The target was a phage tail collar domain-containing protein.

Target sequence: MEPFLGQISVFPYSFAPQGWAWCEGQVLPVAQNQALFSLLGSQFGGDGTKTFVLPNLKKQDDALGEGLRYAIAMEGTFPNRD

Starting minibinder: SFPLSPEEMRRLAKEYGPSLIEEAEAMGDPLAVEVQRFLVELYTEGEIDLEVVGKKLKARVEAFRQ

Computed backbone of the complex, before any changes:
Amino acid sequence: MEPFLGQISVFPYSFAPQGWAWCEGQVLPVAQNQALFSLLGSQFGGDGTKTFVLPNLKKQDDALGEGLRYAIAMEGTFPNRD
Amino acid sequence: SFPLSPEEMRRLAKEYGPSLIEEAEAMGDPLAVEVQRFLVELYTEGEIDLEVVGKKLKARVEAFRQ
């Protein structure tokens, strides 16, 4: 089953599953992530033209404990808004 | 907040929630199963506030461990 692009989930693994990135406030180039940028925009940071930022949920990860961490789907079905 | 709208979150829970739970069950990790079930519940309610989700998830995990 393919997730929605931009979906947030939580995993107990030491690695981010294939197609996911941990939510650590990473700066990403818009050129290589245009679909994800169209969903996120610059609401988490970035210059809004060449870069944008993933959510930074490290405080939330620390509060969860138990090895649980928030991740965002970097690949997946684009949400239909038509 | 979550990057998807409440409507998109509800649709995600309905269409993909069962598969996410089944996948976690197949891995045999009881904590992963509990986490996925809880997230599906929150998505079904349309909750998009990450602070609220985090607090509720922490409480659910703590209860699960007891």
């Amino acid at each position: 089953m393919e997730p929605f692009l931009g979906q947030i989930s939580v995993f107990p693994y030491s690695f981010a599953p294939q197609g996911w990135a941990w939510c650590e406030g990473q700066v990403l180039p818009v050129a290589q992530n245009q679909a994800l940028f169209s969903l996120l925009g610059s609401q988490f940071g970035g210059d809004g033209t060449k870069t944008f930022v993933l959510p930074n949920l490290k405080k939330q990860d620390d509060a969860l404990g138990e090895g649980l961490r928030y991740a965002i789907a970097m690949e997946g079905t684009f949400p239909n808004r038509d | 907040s979550f990057p998807l709208s409440p409507e998109e979150m509800r649709r995600l829970a309905k269409e993909y929630g069962p598969s996410l739970i089944e996948e976690a069950e197949a891995m045999g990790d009881p904590l992963a199963v509990e986490v996925q079930r809880f997230l599906v519940e929150l998505y079904t309610e349309g909750e998009i506030d990450l602070e609220v989700v985090g607090k509720k998830l922490k409480a659910r995990v703590e209860a699960f461990r007891q």

All structures and binding outcomes here were computed, not measured.

## Trial 1: Y16V/R65Q

Relative to the starting design, the first reference, Y16V/R65Q weakened the predicted interaction. Binder Y16, in helix 1, had rested against target M1 and F4, while R65, in helix 3, had formed a salt bridge with target E66. The variant could not be placed reliably on the target. Losing either the aromatic ring or the charge may have hurt, but the two mutations were not separated.

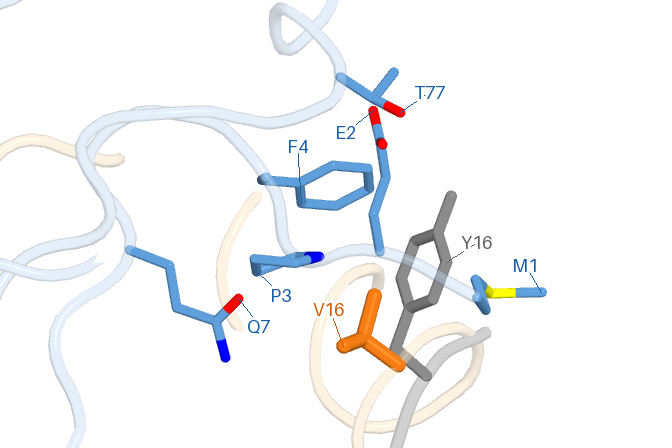
Y16V near target M1, F4 and Q7, with the old side chain in gray, the new one in orange and target residues in blue. Only one of the repeated predictions is pictured each time, with dashes for its possible hydrogen bonds; the text follows the consensus of the predictions, so the two can differ.

## Trial 2: M27R/L50M

The M27R/L50M variant was predicted to perform worse than the reference. Binder M27, in helix 1, had lain against target Y13, and binder L50, in helix 3, against target L57. The new binding geometry was uncertain, and neither mutation could be blamed alone.

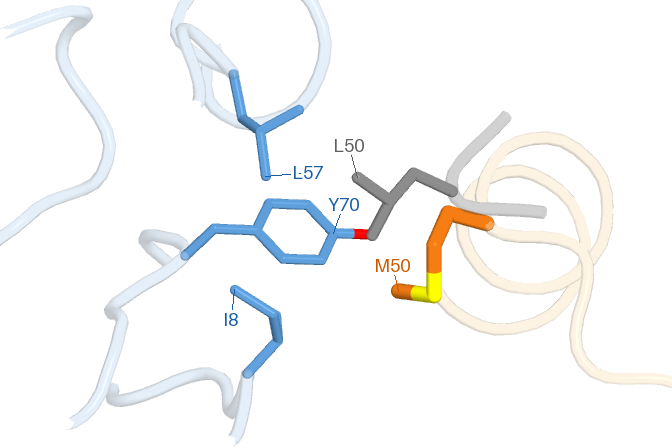
L50M, overlaid on the reference pose, with target I8, L57 and Y70.

## Trial 3: Q36R

The computed effect of Q36R on binding was negative. From binder helix 2, Q36 had hydrogen-bonded to target S9 and the backbone of V10. No dependable pose emerged with arginine, which is longer, charged and probably unable to reproduce the bonding of the glutamine amide.

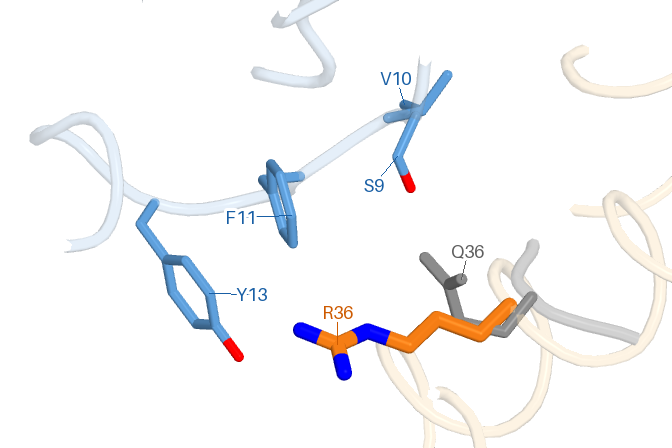
Q36R beside target S9, V10, F11 and Y13.

## Trial 4: A59E

A59E was predicted to be affinity-neutral. Neither alanine nor glutamate at this helix 3 position kept up any contact with the target, which likely explained why the added charge mattered little. The mutation was not kept.

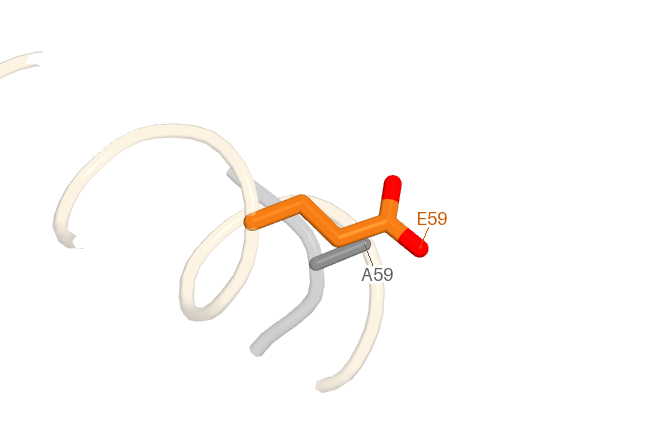
A59E, with no target residue close enough to draw.

## Trial 5: Q36I

Compared with the reference, Q36I made the modelled interaction weaker. The isoleucine side chain has no polar atoms to take over the hydrogen bonds to target S9 and V10. That was a plausible cause, although the model was too uncertain to show new contacts.

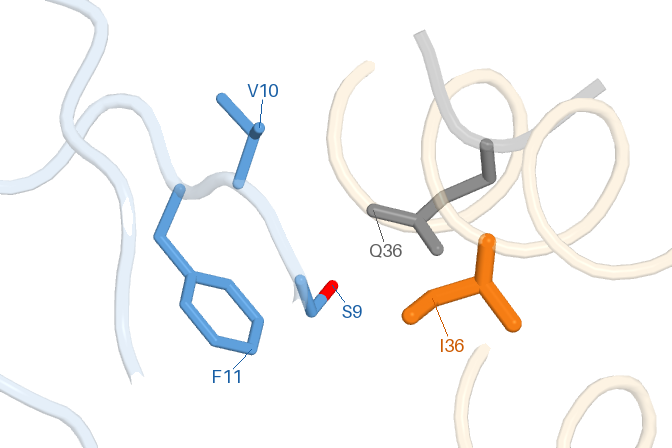
Q36I beside target S9, V10 and F11.

## Trial 6: L4V

In the predictions, L4V performed on par with the reference. Binder L4, in the N-terminal loop, had touched target F4 and P79. The result suggested that leucine offered little over the shorter valine, though the variant's placement was unresolved. Leucine stayed.

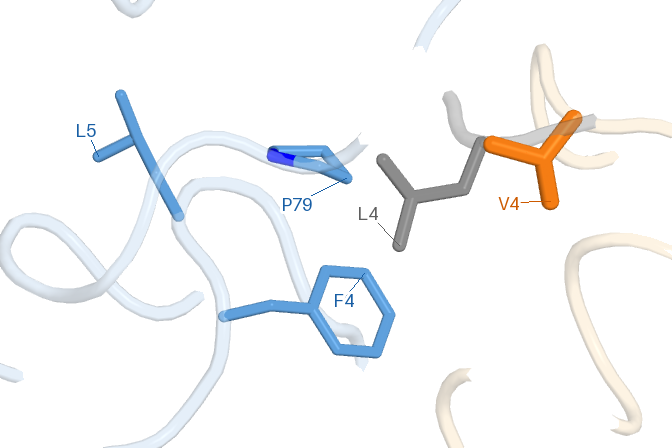
L4V near target F4, L5 and P79.

## Trial 7: Q36F

Q36F had a negative effect on predicted binding. An aromatic ring replaced the amide that had bonded to target S9 and V10, and the binder had no well-defined pose. With charged, branched and aromatic replacements all faring worse, the site appeared to depend on glutamine's hydrogen bonds.

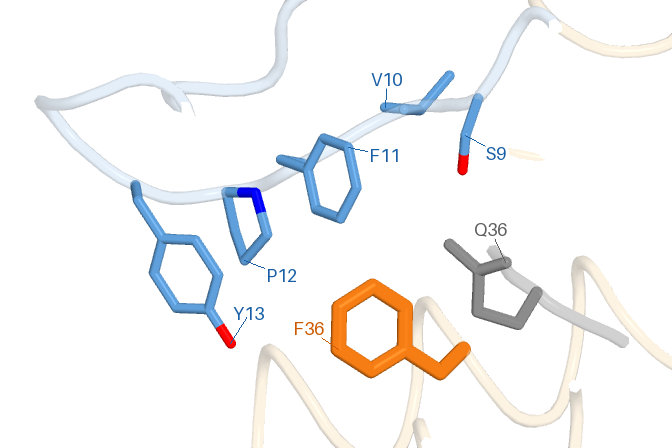
Q36F alongside target S9 through Y13.

## Trial 8: F2L

The prediction for F2L was affinity-neutral. Binder F2, in the N-terminal loop, had leaned on target I8. Leucine might have supplied similar hydrophobic surface, but its contacts could not be established. The starting design remained the reference.

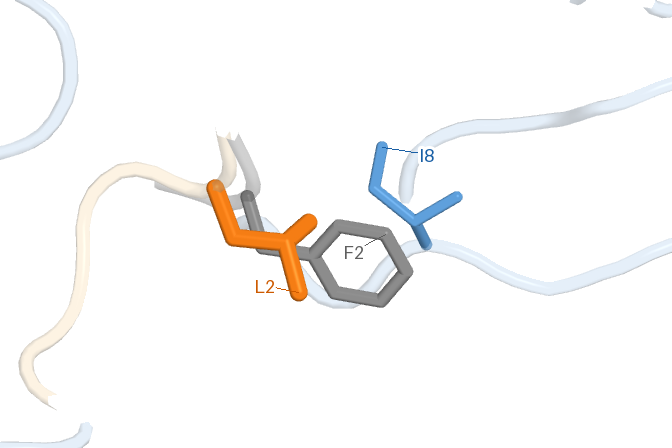
F2L next to target I8.

## Trial 9: L50F

Relative to the reference, L50F strengthened the predicted interaction. Like the leucine before it, binder F50 sat against target L57, and its larger ring may have filled this hydrophobic patch more fully. The gain came despite the loss of a hydrogen bond between the binder's G54 backbone and target Y70. This variant became the reference.

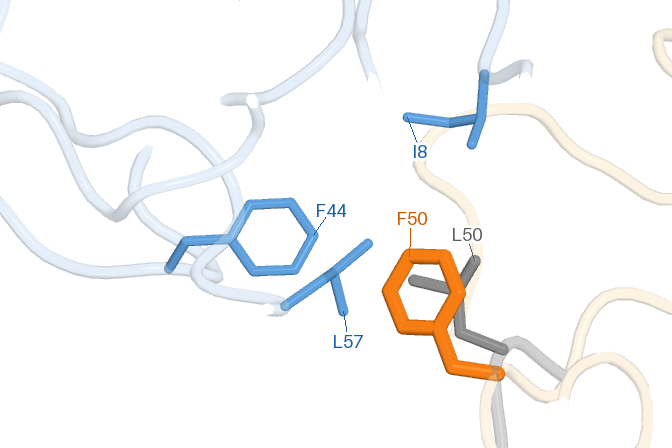
L50F among target I8, F44 and L57.

## Trial 10: L4F/Y16N

The L4F/Y16N variant was predicted to outperform the reference. Binder L4 had only grazed target L5, G6 and P79 in the L50F design, whereas phenylalanine settled against target G6 and Q7. Glycine leaves backbone exposed, which can suit a flat ring. In helix 1, position 16 shifted its contacts from target M1 and F4 to P3 and F4. This trial alone could not divide the credit, and both mutations joined L50F in the reference.

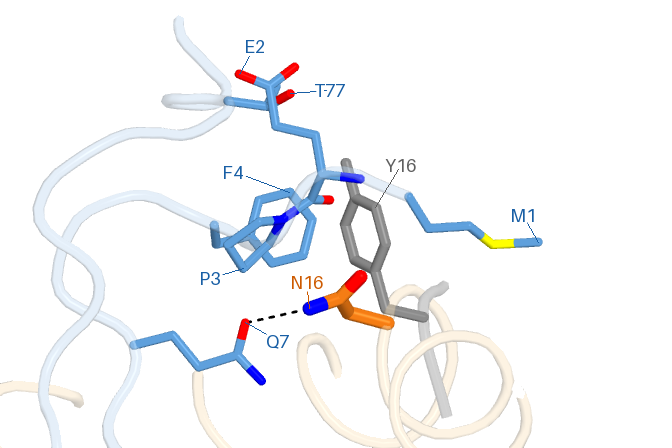
Y16N near target M1, E2, P3, F4 and Q7.

## Trial 11: Q36V

The modelled effect of Q36V on binding was strongly negative. Short, nonpolar valine could not supply the side-chain hydrogen bonds to target S9 and V10, and no trustworthy complex was obtained. The gains elsewhere had apparently not made those bonds dispensable.

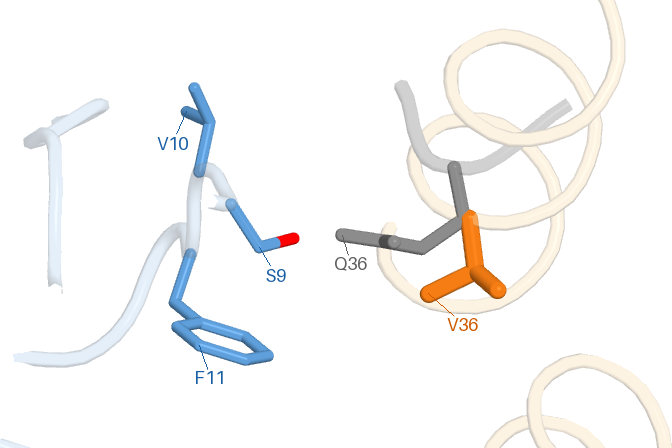
Q36V beside target S9, V10 and F11.

## Trial 12: F2V/L12Y

F2V/L12Y was predicted to reduce affinity sharply. Binder F2 had contacted target I8, and L12, in helix 1, had nestled against target F4 and Q7. Valine may have been too short or tyrosine too bulky, but with both changed and the pose in doubt, the cause stayed open.

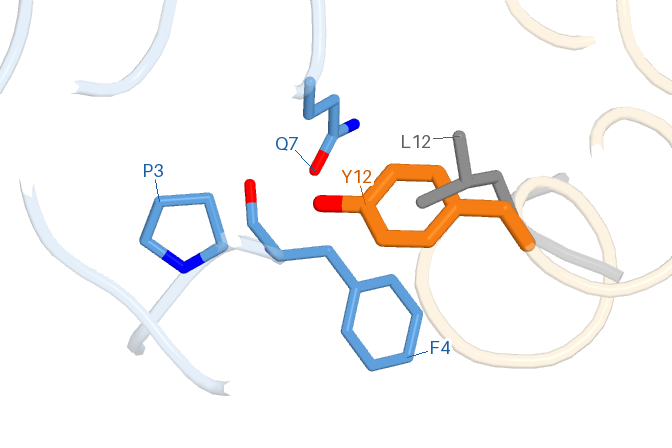
L12Y, overlaid on the reference pose, with target P3, F4 and Q7.

## Trial 13: L20R

L20R made the predicted interaction much stronger than that of the reference. Binder L20, in helix 1, had made only glancing contact with target Q7, S9 and W20. Arginine hydrogen-bonded to the backbone of target M1 and lay against target P3, while binder S19 gained its own hydrogen bond to the M1 backbone. The long side chain with its polar tip probably helped secure the target's N-terminus. L20R was carried into the reference.

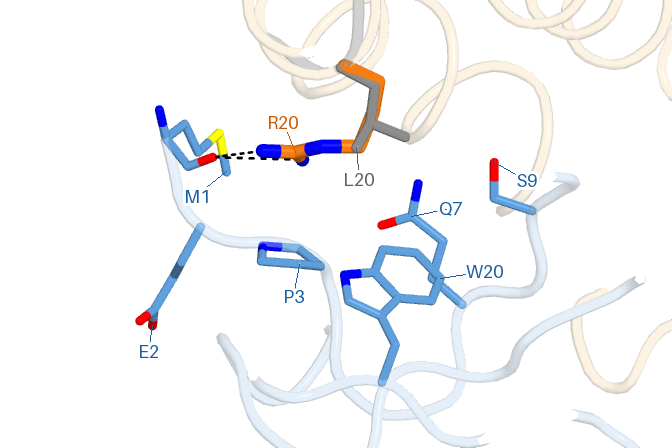
L20R with target M1, P3, Q7, S9 and W20.

## Trial 14: R37K

The R37K variant was modelled as binding about as well as the reference. This helix 2 mutation preserved the positive charge, and neither residue engaged the target consistently. The reference kept arginine.

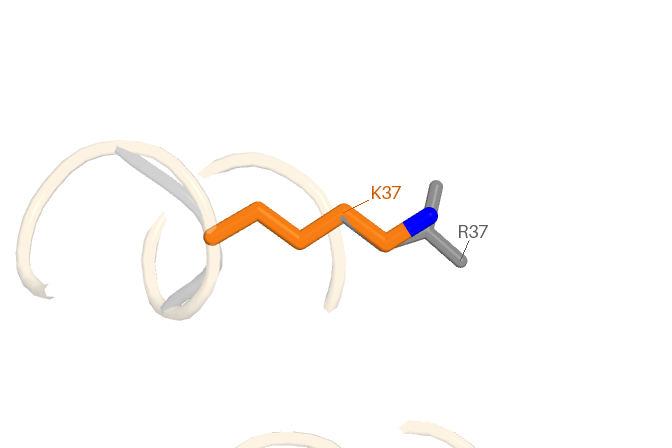
R37K, with no target residue near enough to appear.

## Trial 15: L57E

L57E had a large negative effect on predicted binding. Binder L57, in helix 3, had fitted against target V10 and L64. Glutamate's position could not be determined, but burying a charge beside these nonpolar side chains would likely be costly.

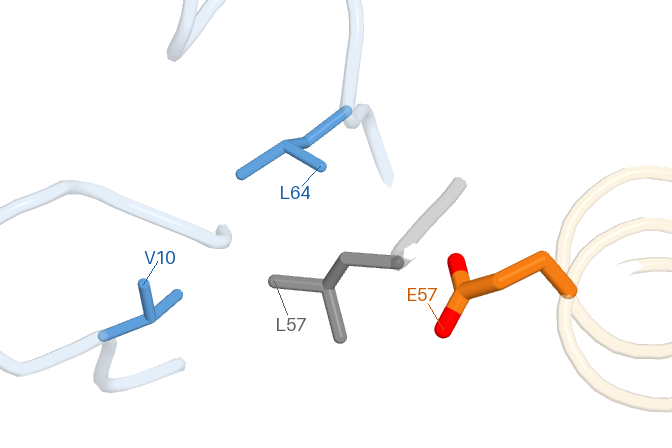
L57E, overlaid on the reference pose, with target V10 and L64.

## Trial 16: L39Y

L39Y was computed to be strongly affinity-reducing. Binder L39, in helix 2, had pressed against target S9 and V10, the same residues bonded by binder Q36. The variant gave no clear binding arrangement. Tyrosine's larger ring may have crowded this stretch and disturbed the neighbouring hydrogen bonds.

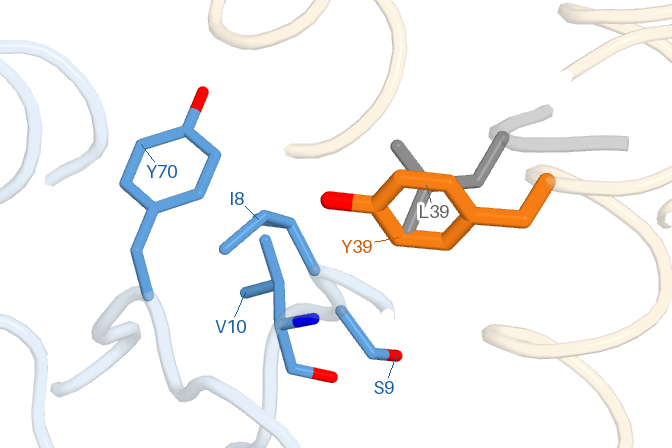
L39Y near target I8, S9, V10 and Y70.

## Trial 17: F4L

Relative to the reference, F4L made the predicted interaction far weaker. Binder F4 had covered target G6, Q7 and P79, while leucine reached only P79. This reversion isolated one mutation from trial 10 and showed that the phenylalanine mattered in this background, probably through its reach to G6 and Q7. The separate contribution of Y16N remained unknown, and the reference was unchanged.

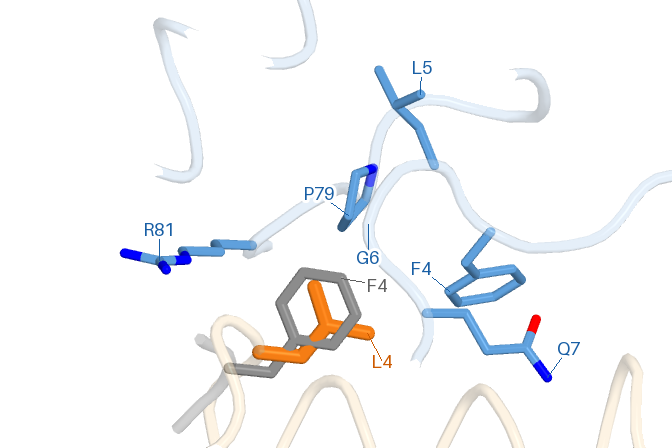
Binder F4L near target F4, G6, Q7 and P79.

## Final design

The best design was the reference from trial 13, L4F/Y16N/L20R/L50F. It was predicted to bind far better than the starting design, and its interface was modelled with confidence.

Final sequence: SFPFSPEEMRRLAKENGPSRIEEAEAMGDPLAVEVQRFLVELYTEGEIDFEVVGKKLKARVEAFRQ

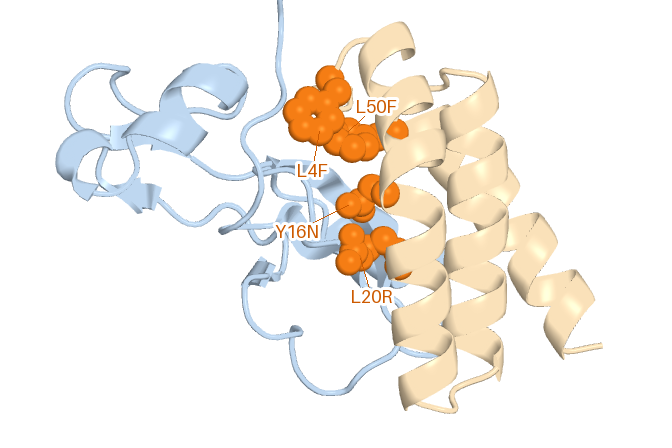
The final complex, with the target in pale blue, the binder in pale orange and side chains that differ from the start as orange spheres.

## What the predictions favored

Along the target strand from G6 to F11, the predictions favored hydrogen bonds flanked by close nonpolar packing. Binder Q36 bonded to target S9 and V10, and all four replacements fared worse. Binder L39 lay against the same residues and was much preferred to tyrosine. Binder Y43 bonded to the target I8 backbone but was never varied.

On helix 3, hydrophobic side chains were favored: phenylalanine at 50, against target I8, F44 and L57, and leucine at 57, against target V10 and L64. Near the target's N-terminus, the binder did best with an aromatic ring at 4 and arginine at 20, whose bond to the target M1 backbone was joined by one from S19. Binder N16 bonded to target Q7 and the E2 backbone in the final model, although positions 12, 16, 27 and 65 were only changed in pairs, leaving their individual needs unsettled.

The changes to avoid, by these predictions, were replacing binder Q36, putting a bulky ring at 39, introducing a negative charge at 57 and removing the ring at 4. Mutations at 37 and 59, which had no lasting target contact, brought no predicted gain.